# Substitutions in a minibinder against bacterial nucleoside 2-deoxyribosyltransferase

Target sequence: MRYVEAPDEFTGFGGVCLFLAGGISDCPDWQRIVTAALEDLDITVFNPRRATFPLHDPTAEAAQVGWEYRHLRRADLLVFWFPDSPSHQPIALYELGMAAAQDVDLVVGADLGYVRRTNMLAQLDHARPGLHVHSTLAATTEACRSAIQAIRDAR

Starting binder sequence: SRELAERRMQTLINAYNEFMSVSQGKVRSYEESGELGAAAFFQAFADAVEEYFEEELPELEEKVANA

In silico complex, binder last:
């Protein structure tokens, strides 16, 4: 596995590229759990969740959105996970809508307690009819493994 | 199909409008409480998302036209 965390740019070629989309603010570090669970795979992982964020840099927010946009478009597979969190996750929901409107491969999961789950399901049913939304991180992660294998088999 | 392409274009438009509504509400709330740094922060996010939306929407419009 190749691990690329914001703000580092991916400059190589490294098999299937997986973007870890979804909840960050006030969320458990599910990105670390998924990364560890898939470490046996010869893939590249894009993680937008930074270990440290430069709160003193007034341009850091625009740079973060730019990094996310470039790597969302570079990725072969997007995984979205929305934990049980009171936070709306407005950026992740926009990214989901943007991705659902495109042909990119998606794996989507949301905890049953996620505050915007019903809205998210309605949006996905409109753009991606028949897309299954998983209810656990474990099921979402196993769906990622299956989707990665399908992409490799198609290459 | 043209119908699916139109639904996807509408999905992007709806996602953008919902994001902008939430962001504008946060900006207004922070301004009313005097948290001008947080207001400027969310405005910068909204501006960046608008730029990417302006790049994405024409791509979907073309897909509808060619469907």
């Amino acid at each position: 596995m190749r691990y690329v965390e914001a703000p580092d740019e991916f400059t190589g070629f490294g098999g299937v590229c997986l973007f870890l989309a979804g909840g960050i603010s006030d969320c458990p570090d599910w990105q670390r759990i998924v990364t560890a669970a898939l470490e046996d795979l010869d893939i590249t992982v894009f993680n937008p969740r930074r270990a440290t964020f430069p709160l003193h840099d007034p341009t850091a927010e625009a740079a973060q959105v730019g990094w996310e946009y470039r790597h969302l478009r570079r990725a072969d597979l997007l995984v979205f996970w929305f934990p049980d969190s009171p936070s709306h996750q407005p950026i992740a929901l926009y990214e989901l809508g943007m991705a659902a409107a495109q042909d990119v491969d998606l794996v989507v999961g949301a905890d049953l307690g996620y505050v915007r789950r019903t809205n998210m399901l309605a949006q996905l049913d409109h753009a991606r009819p028949g897309l299954h939304v998983h209810s656990t991180l474990a099921a979402t992660t196993e769906a990622c493994r299956s989707a990665i294998q399908a992409i490799r088999d198609a290459r | 199909s043209r119908e699916l392409a139109e639904r996807r274009m509408q999905t992007l438009i709806n996602a953008y409008n919902e994001f902008m509504s939430v962001s504008q509400g946060k900006v207004r709330s922070y301004e009313e409480s005097g948290e001008l740094g947080a207001a400027a922060f969310f405005q910068a996010f909204a501006d960046a998302v608008e730029e990417y939306f302006e790049e994405e929407l024409p791509e979907l419009e073309e897909k509808v036209a060619n469907a």

All structures and outcomes were computed predictions, and nothing was measured in the laboratory.

## F to E at position 41, E to W at position 56

Predicted affinity was lower than for the starting design. On binder helix 2, E41 formed hydrogen bonds to the backbone of target H56 and D57, but brought a negative charge near target E61. Binder W56 kept packing contacts while losing the salt bridge to target R73 and hydrogen bonds to Y69 and Q102. Either cost may have contributed.

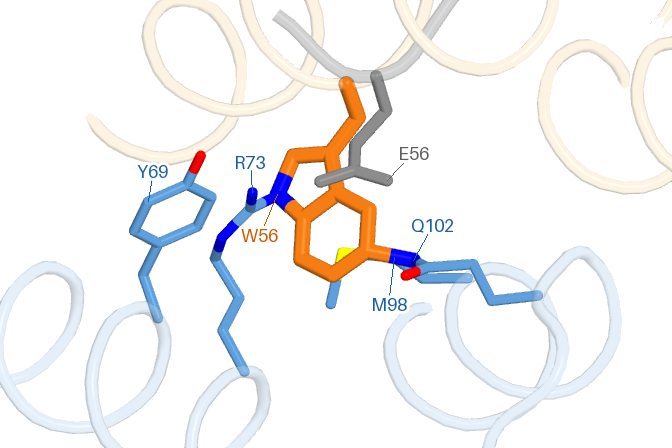
E to W at position 56 beside target Y69, R73, M98 and Q102, with the old side chain gray, the new one orange and target residues blue. Each close-up shows one of several predicted models, with close polar atoms joined by dashes; the description keeps to bonds found in a majority of the models.

## F to V at position 45, F to W at position 53

This pair was predicted to be damaging. The smaller V45 still reached target E61 and I91 but no longer V65, possibly loosening the packing. Binder position 53 only grazed target Y94 with either ring.

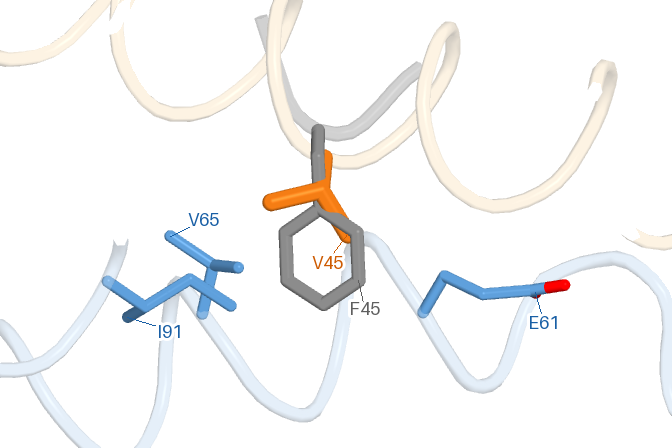
F to V at position 45, with target E61, V65 and I91.

## A to Y at position 48, L to Y at position 60

Predicted affinity fell sharply. Binder A48 had rested against target V65, while L60 had lain at the edge of target A101 and Q102. The variant could not be placed reliably, so crowding by the tyrosines remained a conjecture.

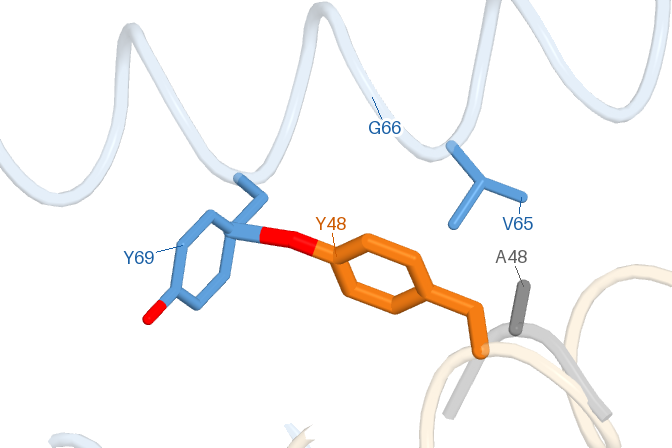
A to Y at position 48, with target V65, G66 and Y69.

## A to R at position 15, E to D at position 56

These substitutions were predicted to be severely damaging, and no dependable binding arrangement emerged. Arginine may have fitted poorly where binder A15, on helix 1, had met target Y94. The shorter aspartate may also have fallen short of target R73.

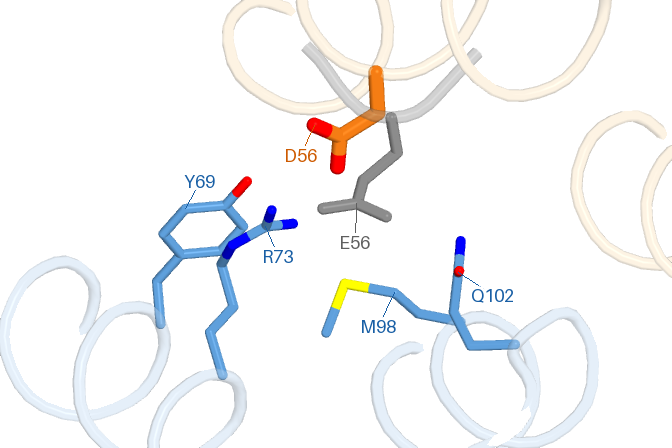
E to D at position 56, overlaid on the earlier design's pose, with target Y69, R73, M98 and Q102.

## A to Y at position 48, Y to F at position 52

The variant had lower predicted affinity than the starting design, still the running best. Binder Y48 reached only target V65, as alanine had, while F52 kept target Y69 but lost V65 and G66. The bulk at position 48 may have displaced its neighbor one helical turn away.

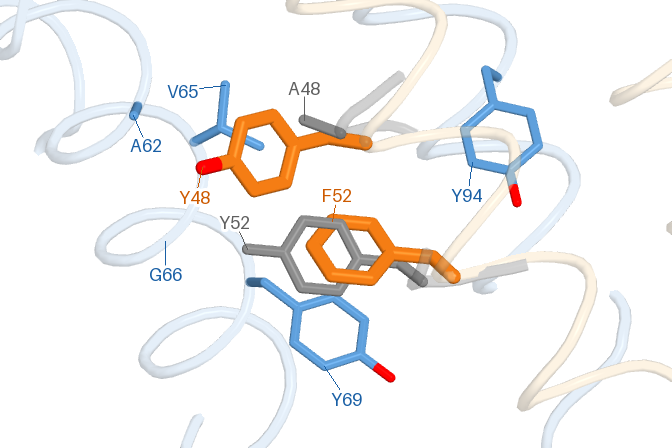
Y to F at position 52 and A to Y at position 48, near target V65, G66 and Y69.

## F to A at position 41, Y to N at position 52

Predicted affinity was much higher, and this variant became the running best. Binder A41 largely withdrew from target E61, and N52 retained only target Y69. Elsewhere, binder A48 gained target A62, and binder E55 gained target Y69. Removing two large rings may have let helix 2 seat better, although neither substitution was tested alone.

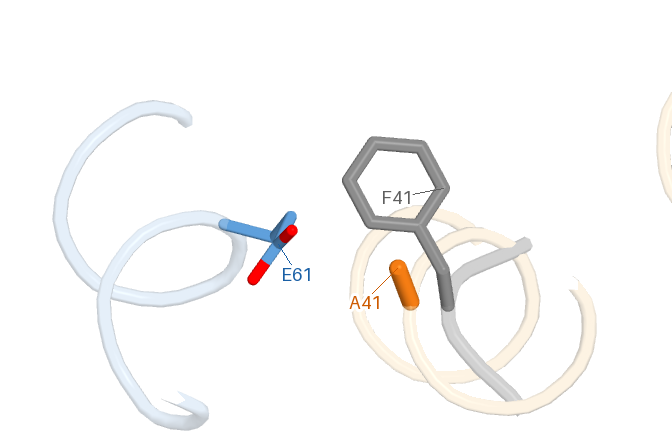
F to A at position 41, with target E61.

## T to V at position 11, L to F at position 12

This helix 1 pair was predicted to be advantageous and was carried forward. Binder V11 touched target Q123 as well as A127, and F12 kept leucine's partners, target Y94 and M98. New hydrogen bonds joined binder N14 to target Q123, and binder N52 and the F53 backbone to target Y94. The added nonpolar surface plausibly improved the fit of both helices.

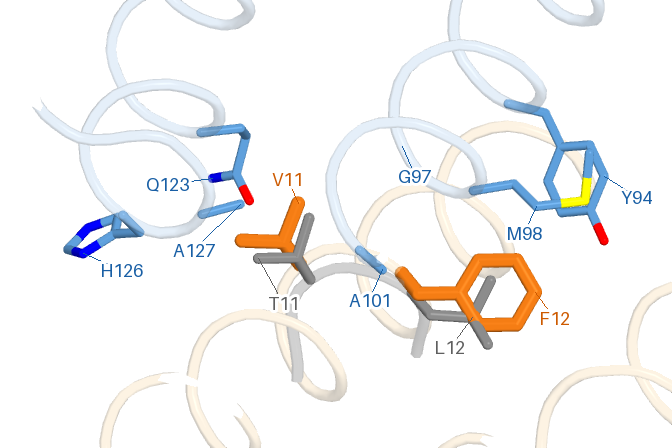
T to V at position 11 and L to F at position 12, near target Y94, M98, Q123 and A127.

## F to E at position 42, E to K at position 55

Predicted affinity hardly changed, and the running best stood. Neither original residue had held a stable target contact, which may explain the tolerance. Binder E42 approached the like charge of target E61, and K55 only brushed target Y69.

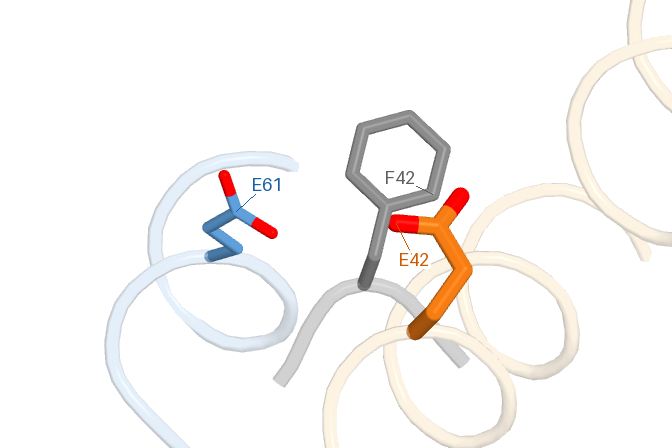
F to E at position 42, with target E61.

## F to T at position 12, Y to W at position 16

A large drop in predicted affinity followed. Binder T12 kept target M98 but lost Y94, suggesting that a small polar residue covered this hydrophobic patch poorly. W16 still lay against target Y94, though its bulk may also have mattered. Binder helix 2 lost contacts with target H56 and P58.

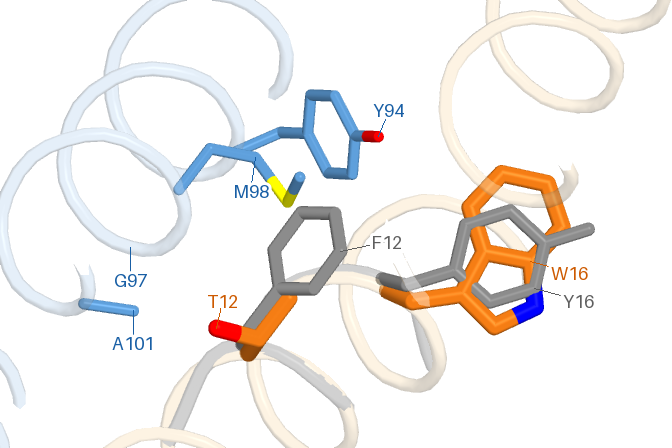
F to T at position 12 and Y to W at position 16, near target Y94 and M98.

## A to V at position 41, A to W at position 44, A to Y at position 48

Enlarging these three alanines was predicted to be highly damaging. Binder V41 lost target H56, W44 shifted from target P58 to E61 and V65, and Y48 kept target V65 but lost A62. This face of helix 2 probably sat too close to the target for so much added volume.

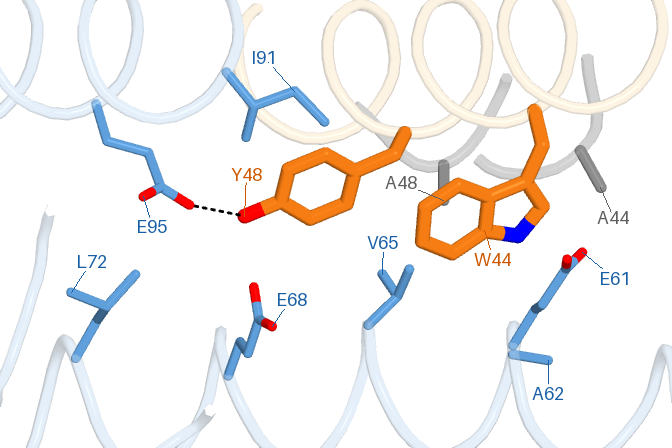
A to Y at position 48 and A to W at position 44, near target E61, A62 and V65.

## R to W at position 8, G to H at position 37

Predicted affinity was far lower, and the binder's placement was uncertain. Binder R8 had formed a salt bridge with target D103 and a hydrogen bond to the target A127 backbone, and tryptophan could not supply that charge. Binder G37 had scarcely reached target H56, and the histidine's contribution was unresolved.

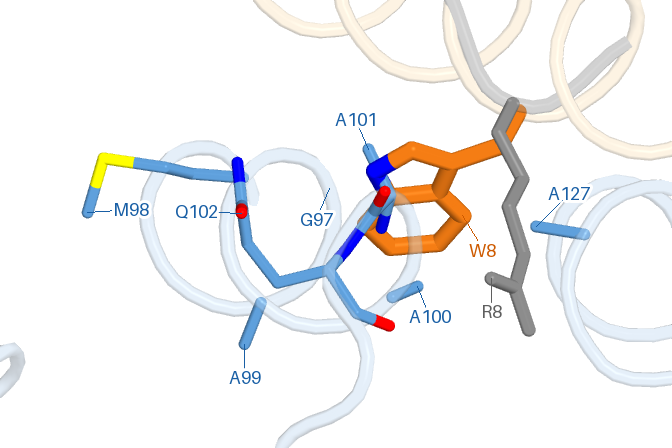
R to W at position 8, overlaid on the earlier design's pose, near target A101, Q102 and A127.

## G to A at position 37, F to K at position 45, E to V at position 56

Together these were predicted to be advantageous, and all three entered the running best. Binder K45 gave up target V65 and I91 but formed a salt bridge with E61. Conversely, binder V56 lost the salt bridge to target R73 and packed against Y69 and M98, suitable partners for a nonpolar side chain. Binder A37 remained marginal to target H56, so the other two substitutions seemed the likelier contributors.

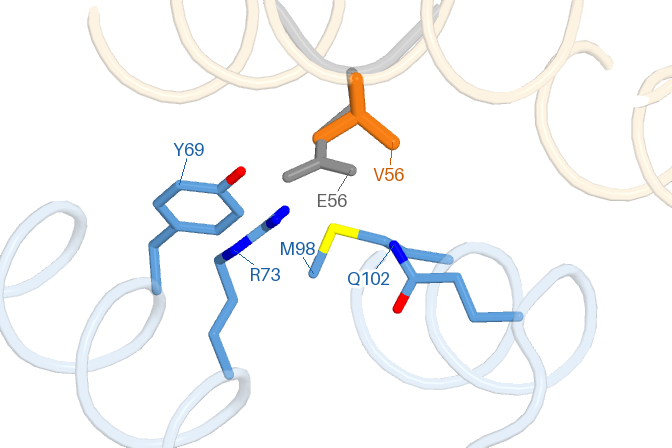
E to V at position 56, with target Y69, R73, M98 and Q102.

## A to S at position 37, E to K at position 55

The pair was predicted to be tolerated but was not kept. Binder S37, like alanine, only skimmed target H56. K55 lost glutamate's packing against target Y69, a contact that apparently mattered little.

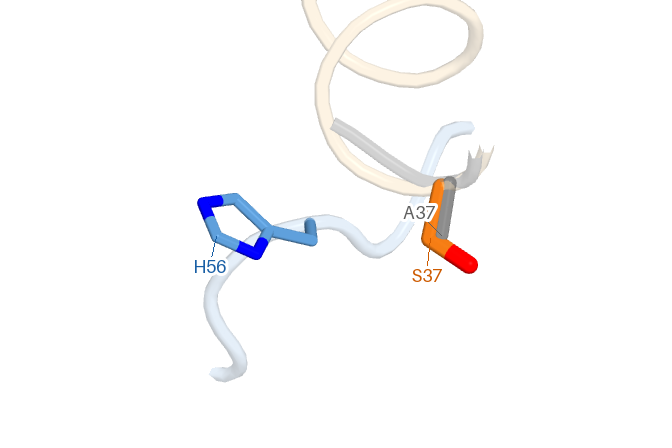
A to S at position 37, with target H56.

## F to Y at position 12, N to V at position 52

Predicted affinity stayed about level with the running best, which was retained. Binder Y12 preserved the ring's packing against target Y94 and M98 and added a hydrogen bond to Y94. Binder V52 kept its packing but lost asparagine's hydrogen bond to that same tyrosine, so the effects may have offset each other.

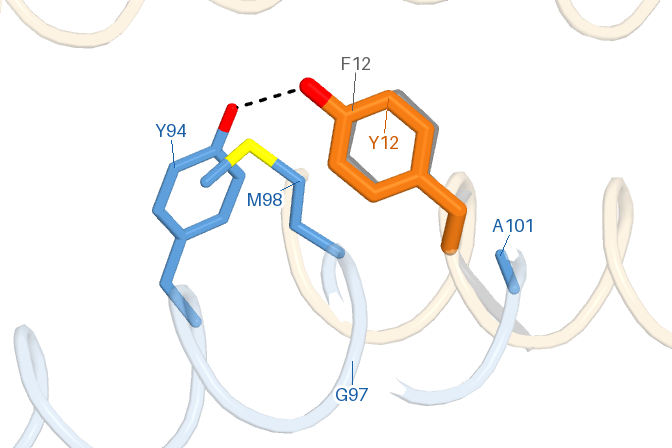
F to Y at position 12, with target Y94, G97, M98 and A101.

## R to I at position 8, A to Q at position 38

This variant showed much lower predicted affinity. Binder I8 still touched target A101 and A127 but lost the D103 salt bridge and the A127 backbone hydrogen bond. Neighboring binder R7 let go of target H126, and Q38 lost alanine's contact with target H56. Packing alone seemed unable to replace arginine's polar contacts, although glutamine may have shared the cost.

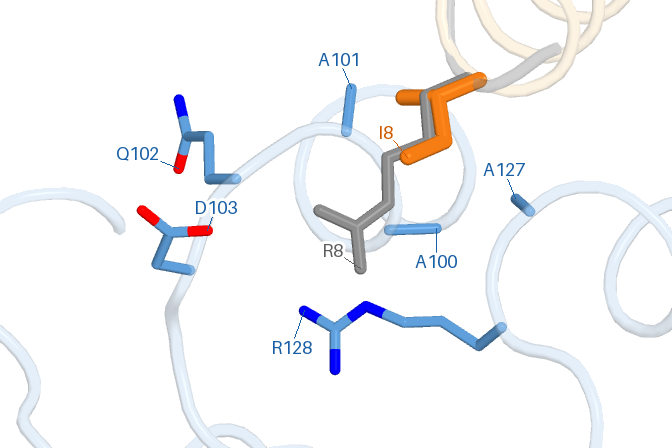
R to I at position 8, near target A101, D103, A127 and R128.

## E to W at position 18, A to T at position 38, A to K at position 41

The combination was predicted to be roughly neutral and was not adopted. Binder W18 exchanged a hydrogen bond to target H88 and a salt bridge to R116 for packing across target H88, P90, L93 and R116. Binder T38 lost target H56, while K41 moved from target H56, D57 and P58 to E61. Broader packing may have balanced these losses.

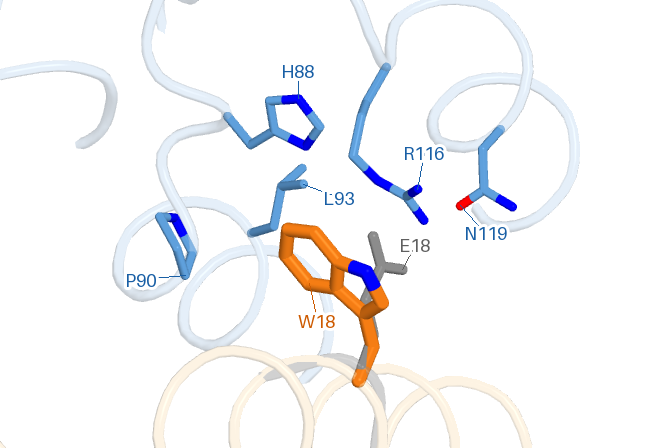
E to W at position 18, near target H88, P90, L93 and R116.

## The final design and the target's preferences

The best design overall was the twelfth variant, with far higher predicted affinity than the start and a confidently modelled interface. It carried the substituted residues V11, F12, A37, A41, K45, N52 and V56.

Final binder sequence: SRELAERRMQVFINAYNEFMSVSQGKVRSYEESGELAAAAAFQAKADAVEENFEEVLPELEEKVANA

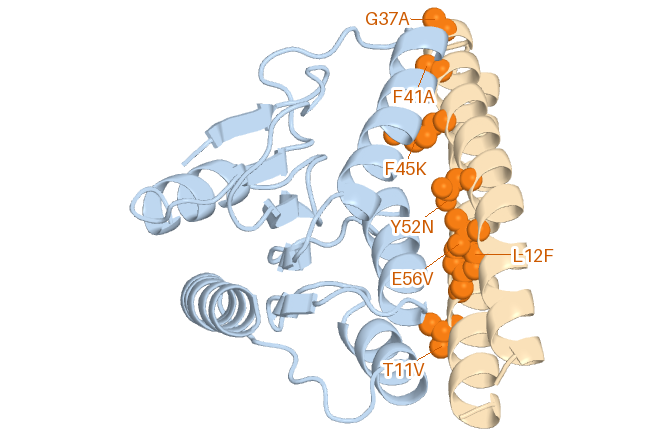
The final complex, with the target pale blue, the binder pale orange and side chains that differ from the start as orange spheres.

Because substitutions were always combined, preferences at single positions remained inferences. On binder helix 1, the predictions favored arginine at position 8 for target D103 and the A127 backbone, valine at 11 for target Q123 and A127, and phenylalanine or tyrosine at 12 for target Y94 and M98. Binder Y16 and the never-varied F19 also packed around target Y94.

On binder helix 2, they favored alanines at 41, 44 and 48 along target H56 to V65, lysine at 45 opposite target E61, asparagine or valine at 52 against target Y69 and Y94, and valine at 56 against target Y69 and M98. Binder positions 18, 42 and 55 appeared permissive, and 41 also accepted lysine. The predictions argued against replacing binder R8, shrinking position 12 to threonine, or adding bulk at 48, where every tyrosine-bearing variant fared worse.